Side-chain swaps in a nanobody against a Thermotogota HMA domain

The starting design is a 119-residue nanobody (VHH), modelled against an HMA domain-containing protein from a Thermotogota bacterium. All structures and binding outcomes here are computed predictions, and none comes from an assay.

Target sequence: MMNRLHILQFSQQLEESQAREIESLLEKLEGVIQAGVDADAGTLEVEYDDAVVSKFQIADFLKSHGYSVRV

Starting design: QVQLVESGGGLVQAGGSLRLSCAASGITSGDYPMGWYRQAPGKERELVAGIGTSDTNAYYADSVKGRFTISRDNAKNTVYLQMNSLKPEDTAVYYCAADVNDDSNLDYWGQGTQVTVSS

The two are predicted to dock like this:
Amino acid sequence: MMNRLHILQFSQQLEESQAREIESLLEKLEGVIQAGVDADAGTLEVEYDDAVVSKFQIADFLKSHGYSVRV
Amino acid sequence: QVQLVESGGGLVQAGGSLRLSCAASGITSGDYPMGWYRQAPGKERELVAGIGTSDTNAYYADSVKGRFTISRDNAKNTVYLQMNSLKPEDTAVYYCAADVNDDSNLDYWGQGTQVTVSS
């Protein structure tokens, strides 16, 4: 188990409803342990098992749903 | 002190291959996400390939899928980028980067290695 906690910056402004959607999507992604989005700060705090999913794959997953984070 | 040193760049004809190496010191590269980035003249730096701490969690930009392979040799503390079927569009300075700090996306960068693909 390779738990990693990262804070990633969104490249776009988020509404509160989008923040809640992003959290829900990520919590269903294999390897993600927990996710919190601060819409005002534009940040994602994500804890994940880096042996299962990488931050690059998390970013790619979000991009497929219309959300961009810097990696 | 952490240091990343890229090597393996050079001049190659289109259709050719190169293997880039990123030798790490001051960290165990297998403990951190590592990425290969490139920057062509007049363009922004872009992610080419990334690898987490497992061989099965690699990512590739669409422009290089099927042609480039990122890999890691933990015994040598080195990350590689195998580049096949090179195109003139792949011409750039290639950088290795490591994501060591939880508060940032990428903490340490190499000095870069030039790849030039002639038509």

Numbering runs sequentially along each chain and follows no antibody scheme. The binder meets the target with all three CDR loops and part of its framework. In CDR1, the D31 backbone hydrogen-bonds to target R4, while P33 rests against target R4 and F56. In CDR2, T53, S54 and N57 follow the target's D50–S54 loop, and Y59 lies against target F56 and D60. In CDR3, D99 hydrogen-bonds to target H6 and forms a salt bridge with target K55, while D102 touches target L5. Framework Y37 and L47 meet target V71 and F56, respectively.

Candidate 1. The swap is L106E in CDR3, where the leucine only grazes target K55. The predicted outcome for binding is essentially no change, and the starting design remains the baseline. The pose shifts, but the glutamate also just grazes that lysine. With no salt bridge formed, the added charge seems to offer little.

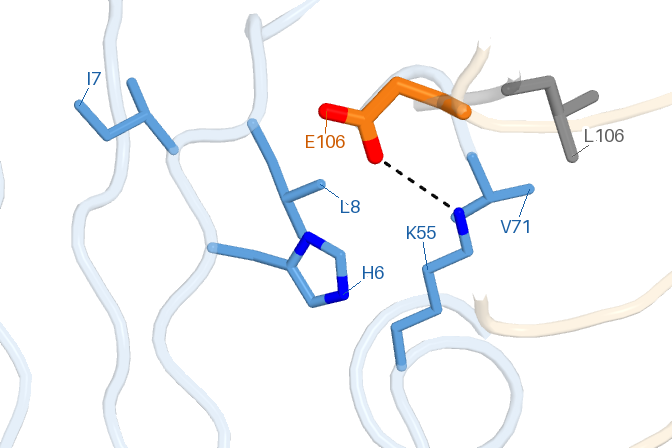
L106E near target H6, I7, K55 and V71, with the old side chain in gray, the new one in orange and target residues in blue. Throughout, dashed lines are the polar contacts of just the one model drawn; the text goes by what most predictions agree on, which may be fewer bonds.

Candidate 2. G52T and T53S alter CDR2. G52 has marginal contact with target D50 and S54, while T53 touches target M2 and hydrogen-bonds to target D50. The variant is expected to bind more tightly than the baseline, and both swaps carry forward. In a shifted pose, T52 lies against target A51, V52 and V53 and hydrogen-bonds to the A51 backbone. S53 bonds to target D50 and to the backbone of D50 and A51. Small hydroxyl-bearing residues plausibly suit this loop's exposed backbone, though neither swap can be credited alone.

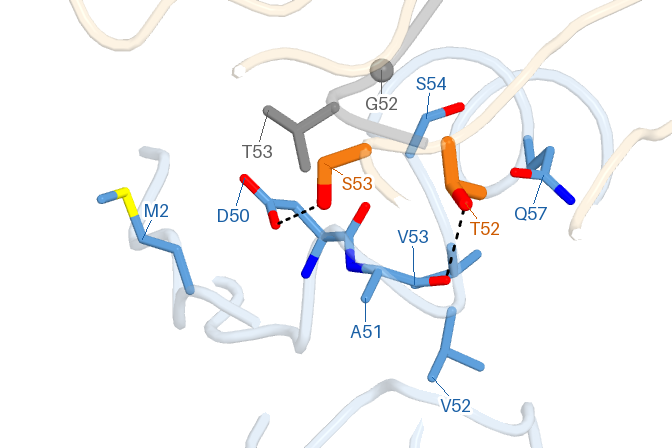
G52T and T53S beside target M2 and the target's D50–S54 loop.

Candidate 3. T52R replaces the threonine lying along target A51–V53, and Y59R replaces a tyrosine that now touches target Q57 and hydrogen-bonds to target D60. The pair appears severely detrimental to predicted binding and is dropped. The binder cannot be placed reliably, so its contacts are unknown. Crowding of the target loop by arginine is one possible cause.

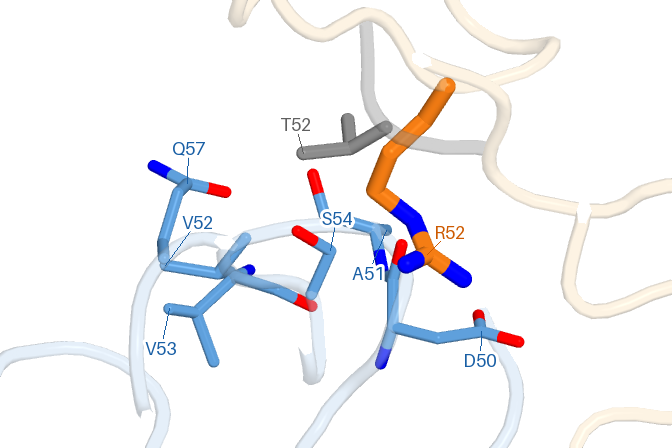
T52R laid onto the earlier design's pose, with target D50–S54 and Q57.

Candidate 4. The swaps are P33T, N57W, V100S and N101L. P33 now rests on target D50 and S54, and N57 hydrogen-bonds to the backbone of target A51 and V52. V100 skims target H6 and K55, and N101 skims target R4–H6. The computed outcome is a steep decline in binding, so the baseline stands. No dependable pose emerges. Tryptophan probably cannot reproduce the asparagine's hydrogen bonds, but any of the swaps could contribute.

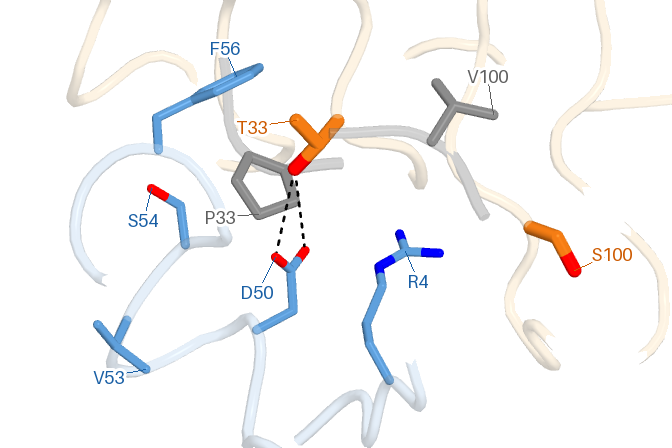
P33T and V100S with target R4, D50, V53, S54 and F56.

Candidate 5. Y32G removes a ring that leans on target R4, and N57Q lengthens the amide bonded to the backbone of target A51 and V52. This variant is predicted to bind less tightly than the baseline and is set aside. G32 hardly reaches target R4, and Q57 only brushes target A51. Binder D99 and N101 pick up contacts with target R4, apparently too little to offset the lost packing and hydrogen bonds.

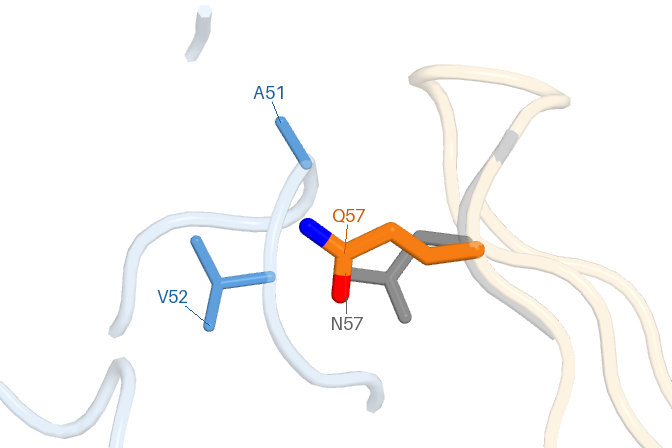
N57Q beside target A51 and V52.

Candidate 6. D103P changes a CDR3 residue that has no lasting contact with the target. The swap appears beneficial to modelled binding and joins the baseline. The proline makes no lasting contact either, so contacts do not explain the gain. It may restrict the loop to a useful shape or remove an unhelpful charge.

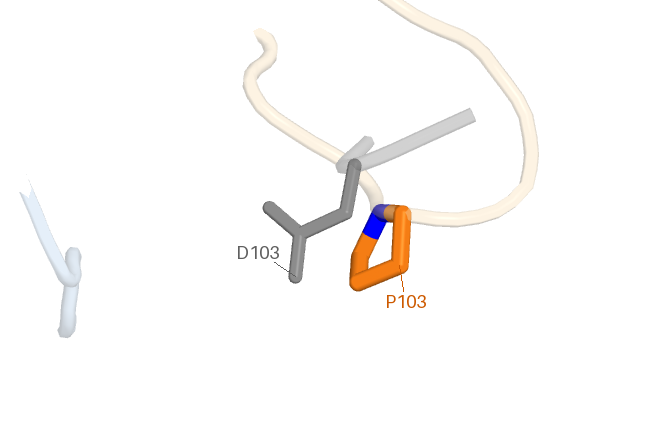
D103P, with no target residue close enough to draw.

Candidate 7. P33A is paired with D99E. P33 sits against target D50 and S54, while D99 hydrogen-bonds to target H6, Y48 and the K55 backbone and touches target F56. The predicted outcome is a large decline in binding, and neither swap is kept. A33 only skims target S54 and F56, and binder D31 and Y32 lose their hold on target R4. E99 loses the bond to target H6 but keeps the others and forms a salt bridge with target R4. A loosened CDR1 is a plausible cause, although the two swaps are not separated here.

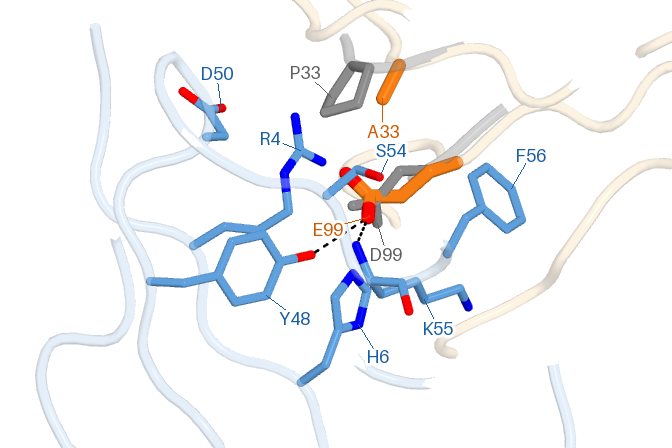
P33A and D99E among target R4, H6, Y48, D50, K55 and F56.

Candidate 8. P33T alone replaces the proline seated on target D50 and S54. The variant is expected to bind far less tightly than the baseline, so proline stays. The pose shifts, with T33 hydrogen-bonding to target R4 and touching target F56. Binder D31 trades its backbone bond to target R4 for a salt bridge, while Y32 loses its packing against target R4 and Y37 against target F56. The rigid proline ring probably sets how CDR1 sits, a role the new polar contacts do not replace.

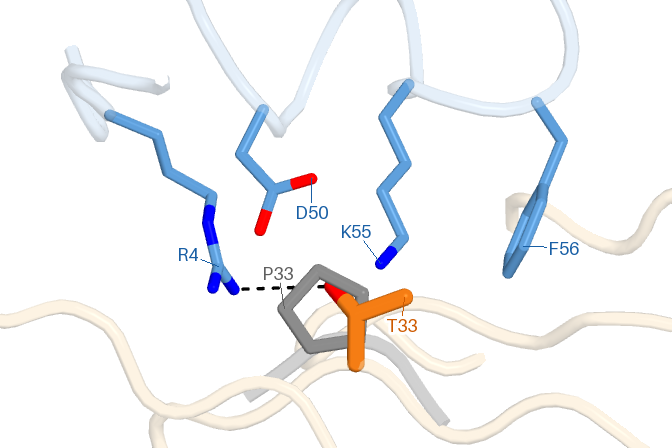
P33T with the old binder laid onto the new pose, near target R4, D50, K55 and F56.

Candidate 9. G35D, T52V, S54I and N57S arrive together. G35 lies at the edge of target F56, binder S54 touches target A51, and T52 and N57 hydrogen-bond to the target loop's backbone. The set appears strongly detrimental to computed binding and is discarded. V52 keeps the packing but lacks the hydrogen bond, S57 loses steady contact, and I54 still touches target A51. D35 bonds to target S54 and presses against target F56. Lost backbone bonds and a charge beside an aromatic ring may both be costly.

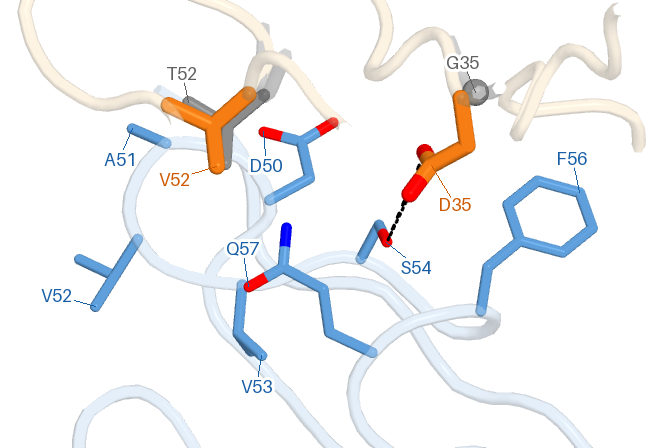
T52V and G35D with target D50–S54, F56 and Q57.

Candidate 10. The swaps are Y32R, T56D, D99E and S104L. Y32 leans on target R4, and D99 engages target H6, Y48, K55 and F56, while T56 and S104 have no stable partners. The predicted outcome is an improvement in binding, and all four enter the baseline. R32 only grazes target R4, and D56 remains unengaged. E99 keeps hold of target Y48, K55 and F56, and L104 settles against target I7. New hydrogen bonds join the V100 backbone to target H6, N101 to target R4, and the R45 backbone to target K63. A closer fit of CDR3 along the target strand may explain the gain, though no swap is isolated. E99 is evidently compatible with this setting, which points suspicion toward P33A in candidate 7.

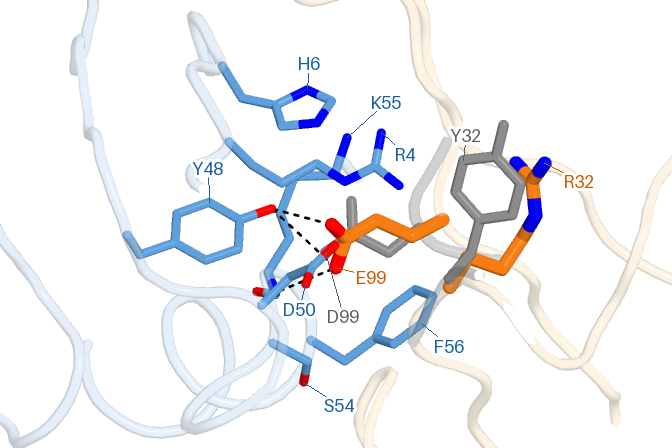
D99E and Y32R among target R4, H6, Y48, K55 and F56.

Candidate 11. G30S adds a small side chain at a CDR1 position with no persistent target contact. The variant is expected to bind about as well as the baseline and is not carried forward. The serine finds no partner either, which probably explains the lack of effect.

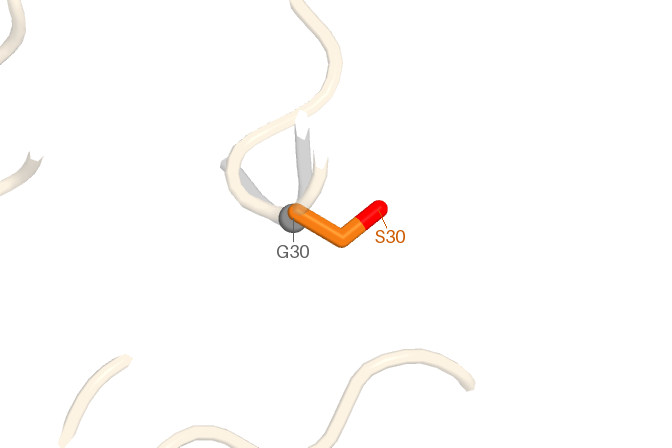
G30S, with no target residue within drawing range.

Candidate 12. T52R alone replaces the threonine that fits against target A51–V53 and bonds to the A51 backbone. The swap appears highly detrimental to predicted binding, and threonine is retained. R52 still touches the loop and hydrogen-bonds to target Q57 and the V52 backbone. However, binder S53 loses its bond to target A51, binder S54 loses its packing there, and Y59 loses its bond to target D60. The long side chain seems to make its own contacts at its neighbours' expense.

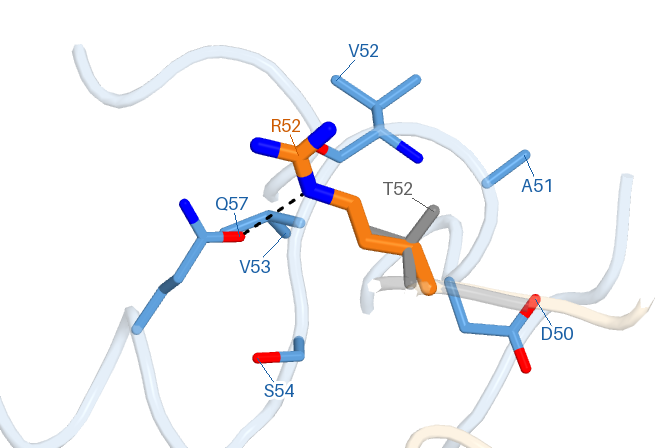
T52R beside target D50–S54 and Q57.

Candidate 13. The binder receives G35Y, N101Y, L106I and D107Q. G35 skims target F56, N101 hydrogen-bonds to target R4, and L106 now rests on target R70 and V71. D107 forms a salt bridge with target K55 and touches target F56 and V71. The computed outcome is a sharp decline in binding, leaving the baseline unchanged. The pose is too uncertain to read. Crowding near target F56 and loss of the salt bridge are both plausible causes.

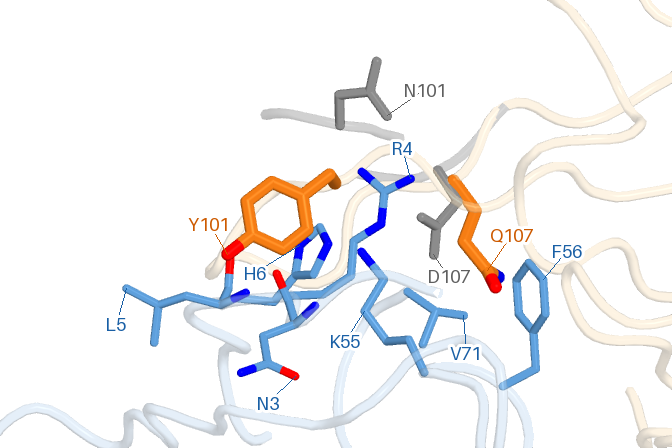
D107Q and N101Y laid onto the earlier design's pose, with target R4, H6, K55, F56 and V71.

Candidate 14. The swaps are S54R, A98L, V100L and L106I. Binder S54 touches target A51, A98 grazes target F56, the V100 backbone bonds to target H6, and L106 lies on target R70 and V71. The variant is predicted to bind less tightly than the baseline and is not kept. R54 and L98 make much the same contacts as before, but L100 loses the backbone bond and I106 only brushes target K55. Binder Y59 also exchanges its bond to target D60 for one to target S54. A less well seated CDR3 may account for the decline.

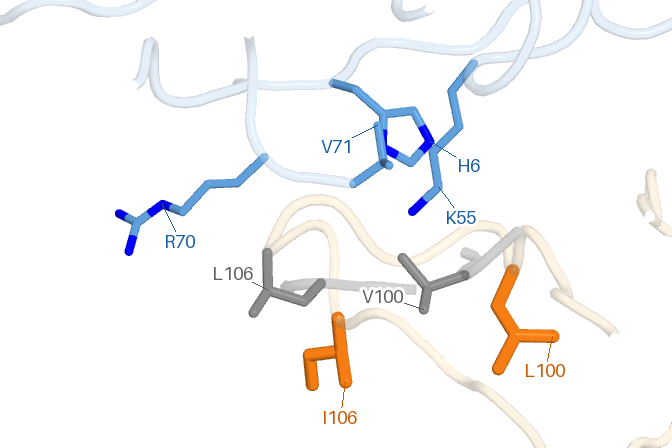
L106I and V100L with target H6, K55, R70 and V71.

Candidate 15. N57P, D102T, L104P and L106S are combined. N57 bonds to the backbone of target A51 and V52, D102 skims target H6, L104 covers target I7, and L106 covers target R70 and V71. The combination appears detrimental to modelled binding, so the baseline holds. P57 scarcely reaches the loop, and none of the new CDR3 residues keeps a steady contact. Binder P103 also loses a backbone bond that it makes with target I7 in the baseline. Lost leucine packing and lost hydrogen bonds probably both contribute.

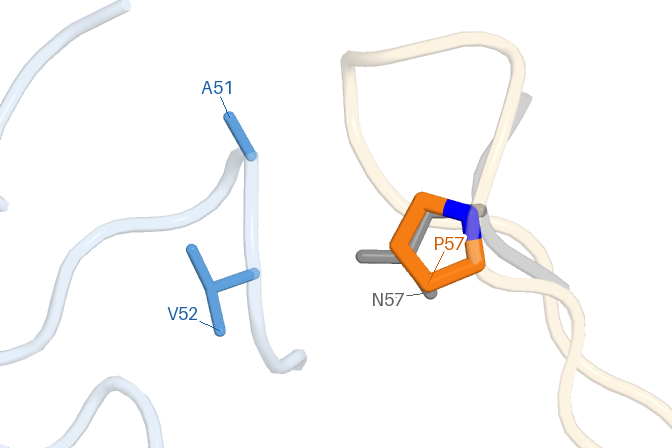
N57P beside target A51 and V52.

Candidate 16. V100A trims a residue whose backbone hydrogen-bonds to target H6. The variant is expected to bind about as well as the baseline, which stays in place. A100 keeps that bond and adds a backbone bond to target R4. This position seems to work mainly through its backbone, which alanine preserves.

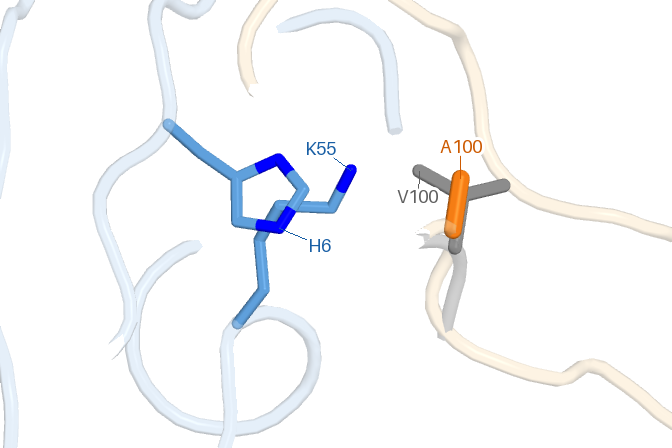
V100A near target H6 and K55.

The best design overall is candidate 10, which carries Y32R, G52T, T53S, T56D, D99E, D103P and S104L. It is predicted to bind far better than the starting design, and its interface is modelled with confidence.

Final design: QVQLVESGGGLVQAGGSLRLSCAASGITSGDRPMGWYRQAPGKERELVAGITSSDDNAYYADSVKGRFTISRDNAKNTVYLQMNSLKPEDTAVYYCAAEVNDPLNLDYWGQGTQVTVSS

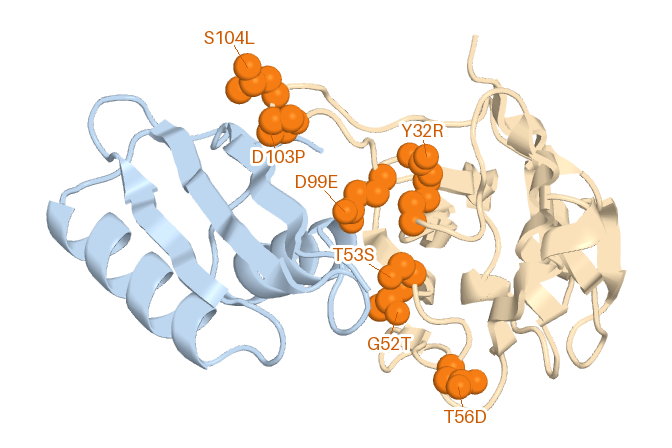
The whole final complex, with the target in pale blue, the binder in pale orange and side chains that differ from the start as orange spheres.

At the target's D50–S54 loop, the predictions favor compact polar residues that can hydrogen-bond to backbone: binder T52, S53 and N57, with a rigid P33 alongside. Along the target's R4–I7 strand, they favor a CDR3 that offers backbone bonds at 100 and 103, an amide at 101 and a leucine at 104. Proline is preferred to aspartate at binder position 103, and either valine or alanine serves at 100.

Around target K55 and F56, the favored design places acidic E99 and D107 near the lysine and surrounds the phenylalanine with Y37, L47 and A97. Hydrophobic L106 and W109 cover target V71, while Y59 bonds to target D60 and E44 pairs with target K63. Several of these contacts are never varied alone, so their individual worth is uncertain.

The predictions argue most clearly against threonine at binder position 33 and arginine at 52. With less certainty, because the swaps come in groups, they also discourage replacing binder N57, enlarging G35, neutralizing D107, or giving up the packing of L104 and L106.